# Side-chain choices in a minibinder for an S1 motif protein

The target is an S1 motif domain-containing protein from Strongyloididae.

Target sequence: MSSEKKKSDVNIKAMTIRELKQIRNCQKYSGIVIKKMDKHLTFRWSCLEMLDKFVGRYKNSLLGKWMTSLNGIVLGCVKTVIKNDCLIIEDQNCLHTDVSFYFIIFSPKINRSYQCTVTKVEKKYVLGKLFDIIPCMIKQVPEDVSIGSEVTFKFVRAEFKGKLAMLSGTFDGFVEAS

Starting binder sequence: SELTEEELKLPFSQQAIRVLQRRIKRMIEEGGISERRRKMLIELLRVLRNVANPENKIVADELIAKLEQ

All structures here are computed, and the effects on binding are predictions that no experiment has tested.

## Mutant 1

What happens when S13Y, Q15V and I24K enter the binder's second helix together?

Prediction: The combination is highly damaging. Originally, Ser13 packs against target Leu51 and hydrogen-bonds to Asp52, while Gln15 bonds to the target backbone at Thr80 and Ile82. Binder Ile24 has no consistent partner. The mutant cannot be placed reliably. Tyrosine's bulk or valine's lack of a polar group may contribute, but the effects cannot be separated. The starting design stays.

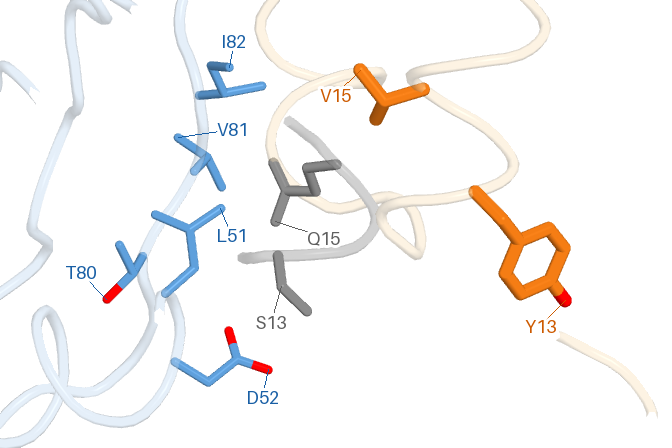
Q15V and S13Y are overlaid on the earlier pose, with old side chains gray, new ones orange, and target residues, including Asp52, Thr80 and Ile82, blue. Throughout, dashed lines are the polar contacts of just the one model drawn; only those that persist from model to model count as bonds in the text.

## Mutant 2

Does R23K, exchanging one positive side chain for another in helix 2, matter?

Prediction: It is advantageous and is carried forward. Arg23 grazes target Cys86, Leu87 and Ile88, and lysine brushes Asp85, Cys86 and Ile88 of the same loop. Such faint contacts do not explain the gain.

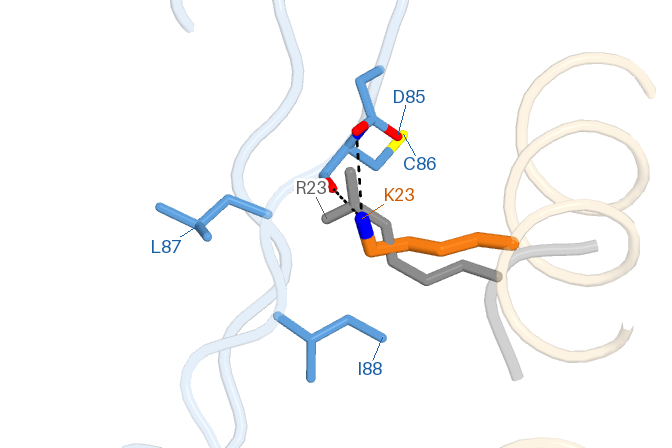
R23K is shown beside target Asp85, Cys86, Leu87 and Ile88.

## Mutant 3

How does the binder fare with L3E in its opening loop and L20H in helix 2?

Prediction: The pair destabilizes the modeled complex and is dropped. Position 3 hardly reaches the target with either residue. Leu20 rests against target Ile88 and Leu95, whereas histidine meets Cys86. Binder Gln15 also loses its bond to the target's Ile82 backbone. These losses may outweigh gains such as a salt bridge from binder Arg36 to target Glu90.

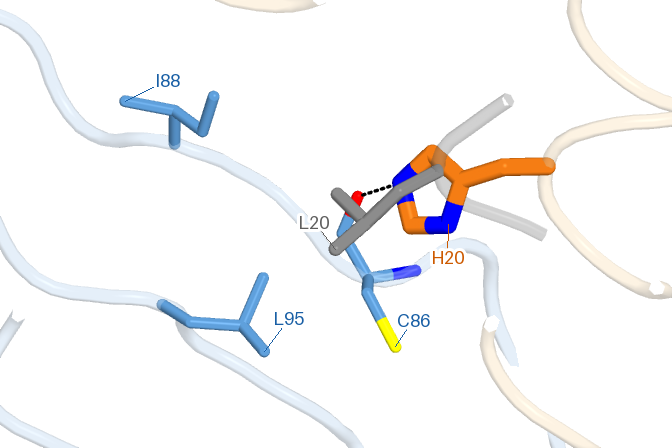
L20H appears with target Cys86, Ile88 and Leu95.

## Mutant 4

What does S13T, which adds a methyl group in helix 2, do?

Prediction: The substitution is damaging, so serine stays. Threonine keeps hydrogen bonding to target Asp52 and also reaches that residue's backbone, but gives up serine's packing against Leu51. Binder Phe12 gains contact with target Phe43. This mixed exchange offers no clear explanation.

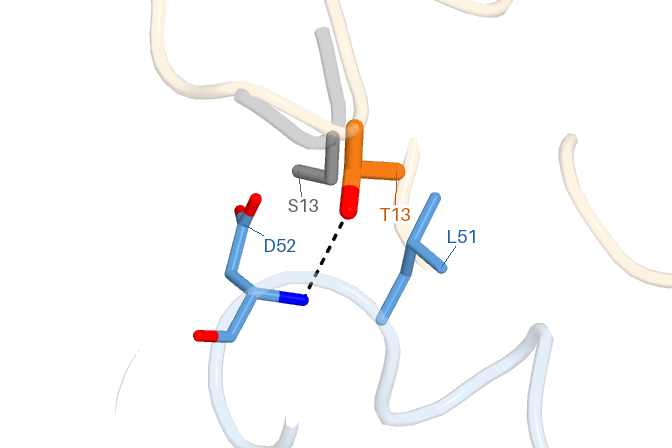
S13T is drawn with target Leu51 and Asp52.

## Mutant 5

What follows from S1A at the binder's tip, Q15N in helix 2 and L44F in helix 3?

Prediction: Strong destabilization is expected, and none is kept. Beforehand, Ser1 only skims the target and Leu44 lies against target Trp45. No dependable binding arrangement emerges afterward. Asparagine may be too short for Gln15's bonds to the target backbone, or phenylalanine may crowd the tryptophan.

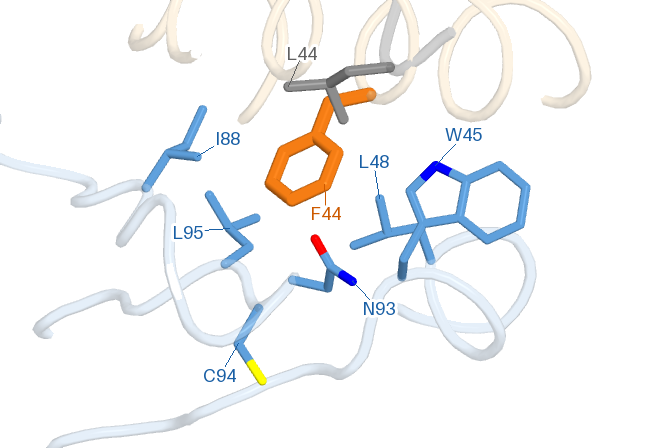
L44F is shown with target residues including Trp45, Leu48 and Leu95.

## Mutant 6

How do Q15R and M27I in helix 2 combine with L48F in helix 3?

Prediction: Together they are damaging and are set aside. Arg15 retains the bond to target Thr80 but loses glutamine's contacts with Ile82. Position 27 makes no lasting contact either way. Phe48 packs against target Leu48 and Glu49, a surface the smaller leucine scarcely reaches. However, binder Asn50 and Val51 release target Glu49, and binder Met40 leaves target Trp45, possibly canceling that benefit.

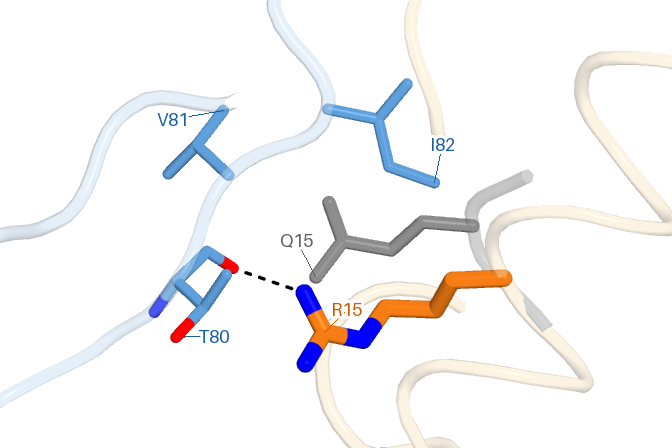
Q15R appears beside target Thr80, Val81 and Ile82.

## Mutant 7

What does Q15R do alone?

Prediction: It is severely damaging and is not retained. Glutamine's bonds to target Thr80 and Ile82 give way to a model with no trustworthy placement. The milder result in mutant 6 suggests that its other substitutions, more plausibly L48F, partly compensate for arginine.

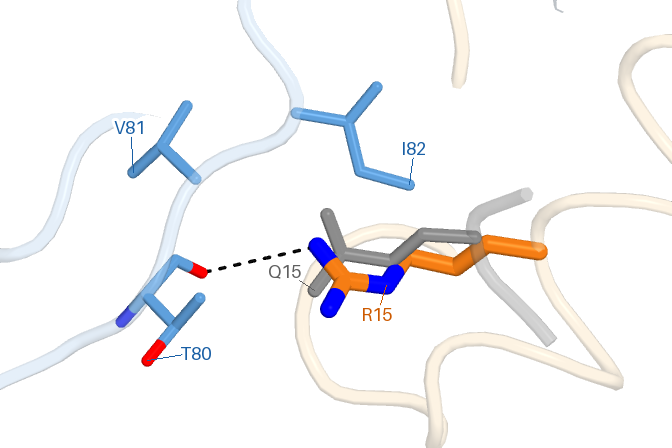
Q15R is drawn with target Thr80, Val81 and Ile82.

## Mutant 8

What if L3E accompanies Q15R and L48F?

Prediction: The trio stabilizes the modeled complex, and all join R23K in the best design so far. The binder shifts position. Where Leu3 only brushes target Ile82, Glu3 packs against it and hydrogen-bonds to its backbone. Arg15 bonds to target Thr80, and Phe48 rests on target Leu48.

Glutamate can accept a hydrogen bond from a backbone NH, so it may restore the hold on Ile82 that is lost with Gln15. It makes no such bond in mutant 3, suggesting that these substitutions depend on one another.

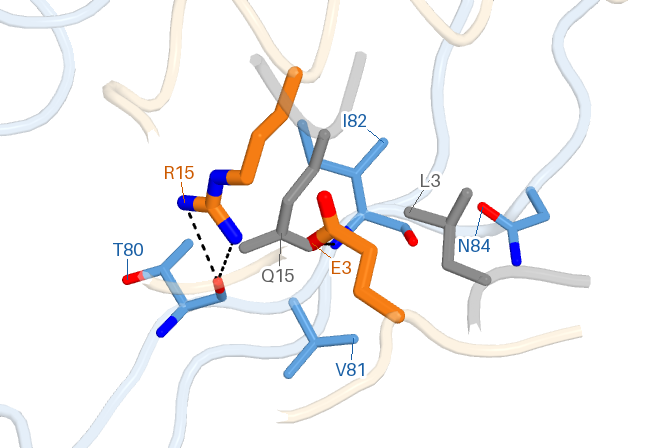
Q15R and L3E are shown with target Thr80, Val81, Ile82 and Asn84.

## Mutant 9

How does L20H behave in this background?

Prediction: Here it is advantageous and is adopted. Leu20 contacts target Trp45 and Leu95, while histidine sits among Cys86, Leu95 and Thr97 and hydrogen-bonds to the His96 backbone. Binder Lys23 and Ile24 also settle against target Ile88. A ring that both packs and bonds seems to suit this site. The backbone bond is absent in mutant 3, so it may require the shifted binder.

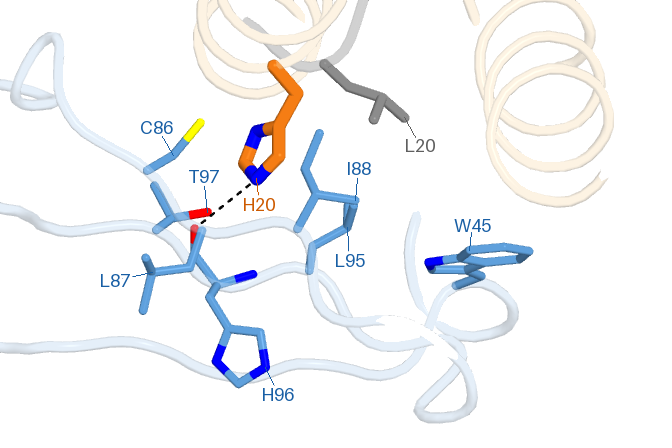
L20H appears with target residues including Cys86, Leu95, His96 and Thr97.

## Mutant 10

What is the effect of R36K in helix 3?

Prediction: Lysine is tolerated, with essentially no change. Both side chains form a salt bridge with target Asp91, suggesting that either positive group serves. The best design so far keeps arginine.

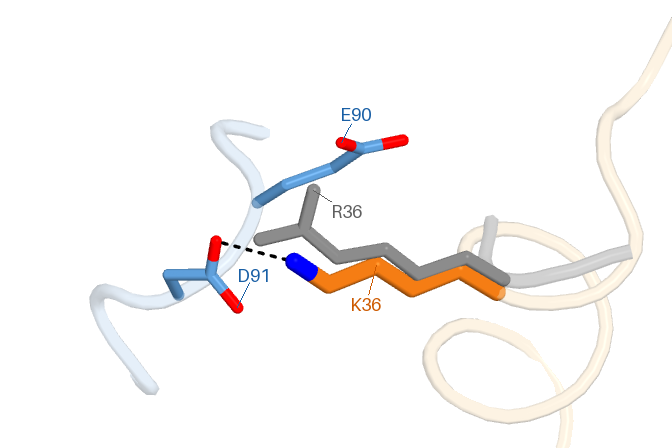
R36K is drawn beside target Glu90 and Asp91.

## Mutant 11

How does the complex respond to E5M in helix 1 and R36I in helix 3?

Prediction: This pair is very damaging and is discarded. Binder Glu5 has no regular target contact, whereas Arg36 pairs with target Asp91. The mutant's placement is uncertain, but isoleucine cannot form a salt bridge. That is a plausible cause, although E5M may contribute.

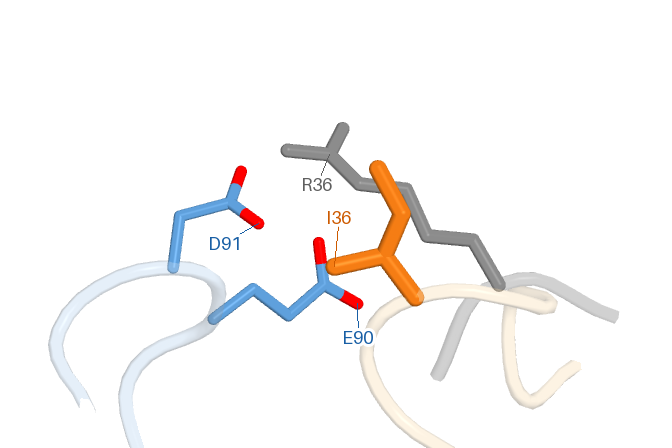
R36I is overlaid on the earlier pose near target Glu90 and Asp91.

## Mutant 12

What comes of L44D in helix 3?

Prediction: Aspartate is expected to destabilize the complex greatly, so leucine remains. Leu44 packs against target Trp45 and Leu95. Aspartate still touches Trp45 and bonds to its backbone but loses Leu95, and binder Met40 also leaves the tryptophan. Placing a charge among these hydrophobic groups probably costs more than the hydrogen bond returns.

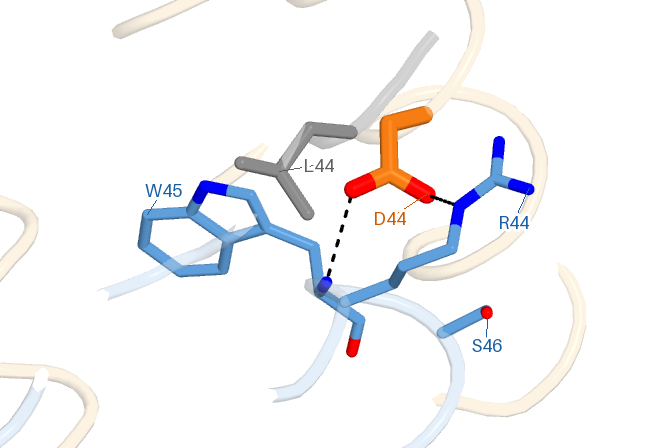
L44D is shown with target Arg44, Trp45 and Ser46, with the old binder overlaid on the new pose.

## Mutant 13

Where do I24N in helix 2 and F48I in helix 3 lead?

Prediction: They are damaging, and neither is kept. Ile24's packing against target Ile88 fades to a graze with asparagine. Phe48 covers target Leu48 and Leu95, but isoleucine hardly reaches the former. Binder Arg36 also loses its salt bridge. Reduced hydrophobic contact at either site could be responsible.

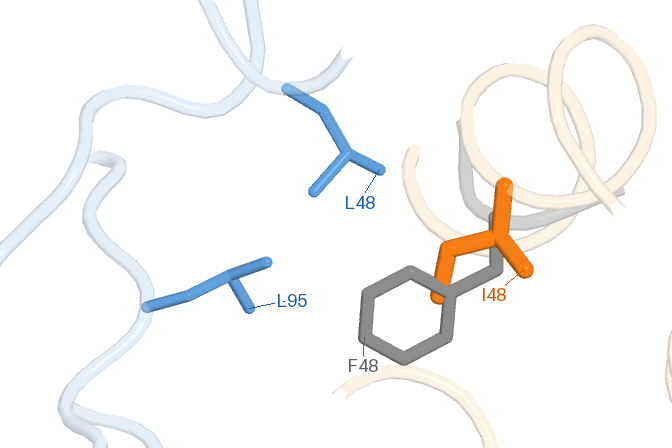
F48I appears beside target Leu48 and Leu95.

## Mutant 14

What happens when S13T is paired with M40Y in helix 3?

Prediction: The pair is advantageous, and both are carried forward. Tyr40 preserves methionine's packing against target Trp45, Ile88 and Glu90, adds Ile89, and hydrogen-bonds to that residue's backbone. Thr13 trades serine's contacts with target Leu51 and Asp52 for a bond to the target's Leu48 backbone. Since S13T alone is unfavorable in mutant 4, tyrosine is the likelier contributor, though the background has changed.

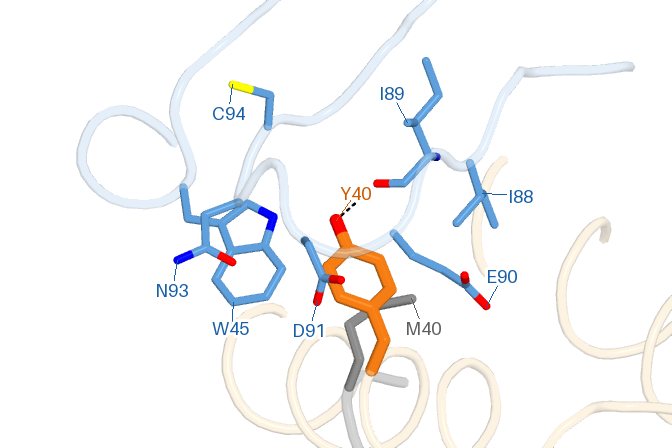
M40Y is drawn with target residues including Trp45, Ile88, Ile89 and Glu90.

## Mutant 15

What results from T13S and H20L, which restore starting residues in helix 2?

Prediction: The modeled complex is strongly destabilized, so Thr13 and His20 stay. Serine recovers hydrogen bonding to target Asp52. Leucine returns to target Trp45 and keeps Leu95, but forfeits Cys86, Thr97 and the His96 backbone bond. Mutant 9 points to histidine's loss as a cause, although this pair does not isolate it.

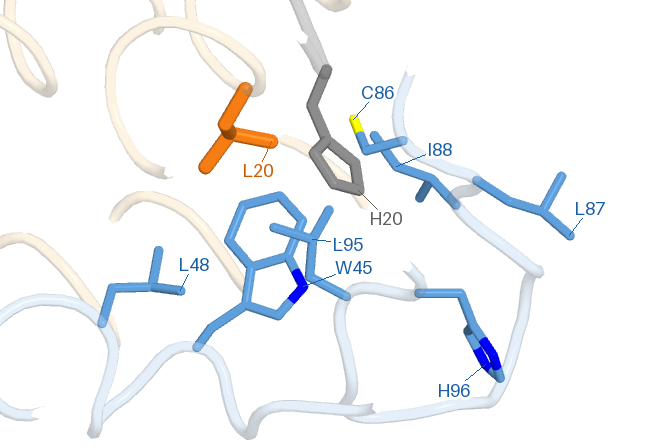
H20L is shown with target residues including Trp45, Cys86, Leu95 and His96.

## Mutant 16

How does Y40S in helix 3 compare with the best design so far?

Prediction: Serine is damaging, and tyrosine is retained. Of tyrosine's target contacts, only Glu90 survives, while Trp45, Ile88 and Ile89 are lost. Both residues carry a hydroxyl, so the ring's surface and reach appear to matter.

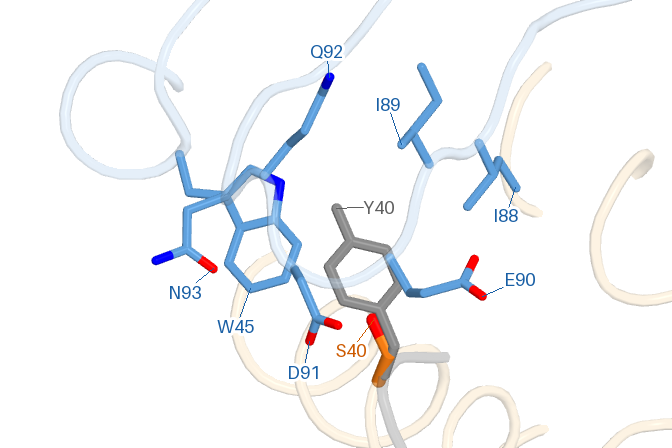
Y40S appears with target residues including Trp45, Ile88, Ile89 and Glu90.

## The resulting design

Mutant 14 is the best overall, carrying L3E, S13T, Q15R, L20H, R23K, M40Y and L48F. It is predicted to be far better than the start, with a confidently modeled interface.

Final binder sequence: SEETEEELKLPFTQRAIRVHQRKIKRMIEEGGISERRRKYLIELLRVFRNVANPENKIVADELIAKLEQ

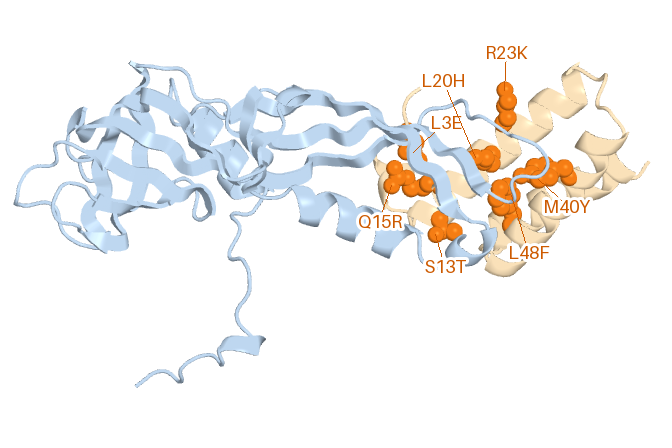
The final complex shows the target in pale blue and the binder in pale orange, with substituted side chains as orange spheres.

## What this target wants from a binder

The predictions favor hydrophobic packing combined with hydrogen bonds to the target backbone. Binder Phe12, never varied, occupies a target patch including Phe43, Leu51, Val55 and Val99. Leucine at position 44 suits target Trp45, and phenylalanine at 48 appears to suit target Leu48 and Leu95. Rings with polar groups are favored at 20 and 40, where histidine and tyrosine reach the backbones of target His96 and Ile89.

Positive side chains at 23, 26, 36 and 37 complement target Asp85, Glu90 and Asp91. Binder Arg15 is favored only alongside Glu3 and Phe48, and Thr13 has no demonstrated benefit alone.

The models argue against aspartate at 44, a small residue at 40, and replacing Gln15 without another hold on target Ile82. Less directly, they discourage removing the charge at 36 or trimming hydrophobic contact at 24 and 48.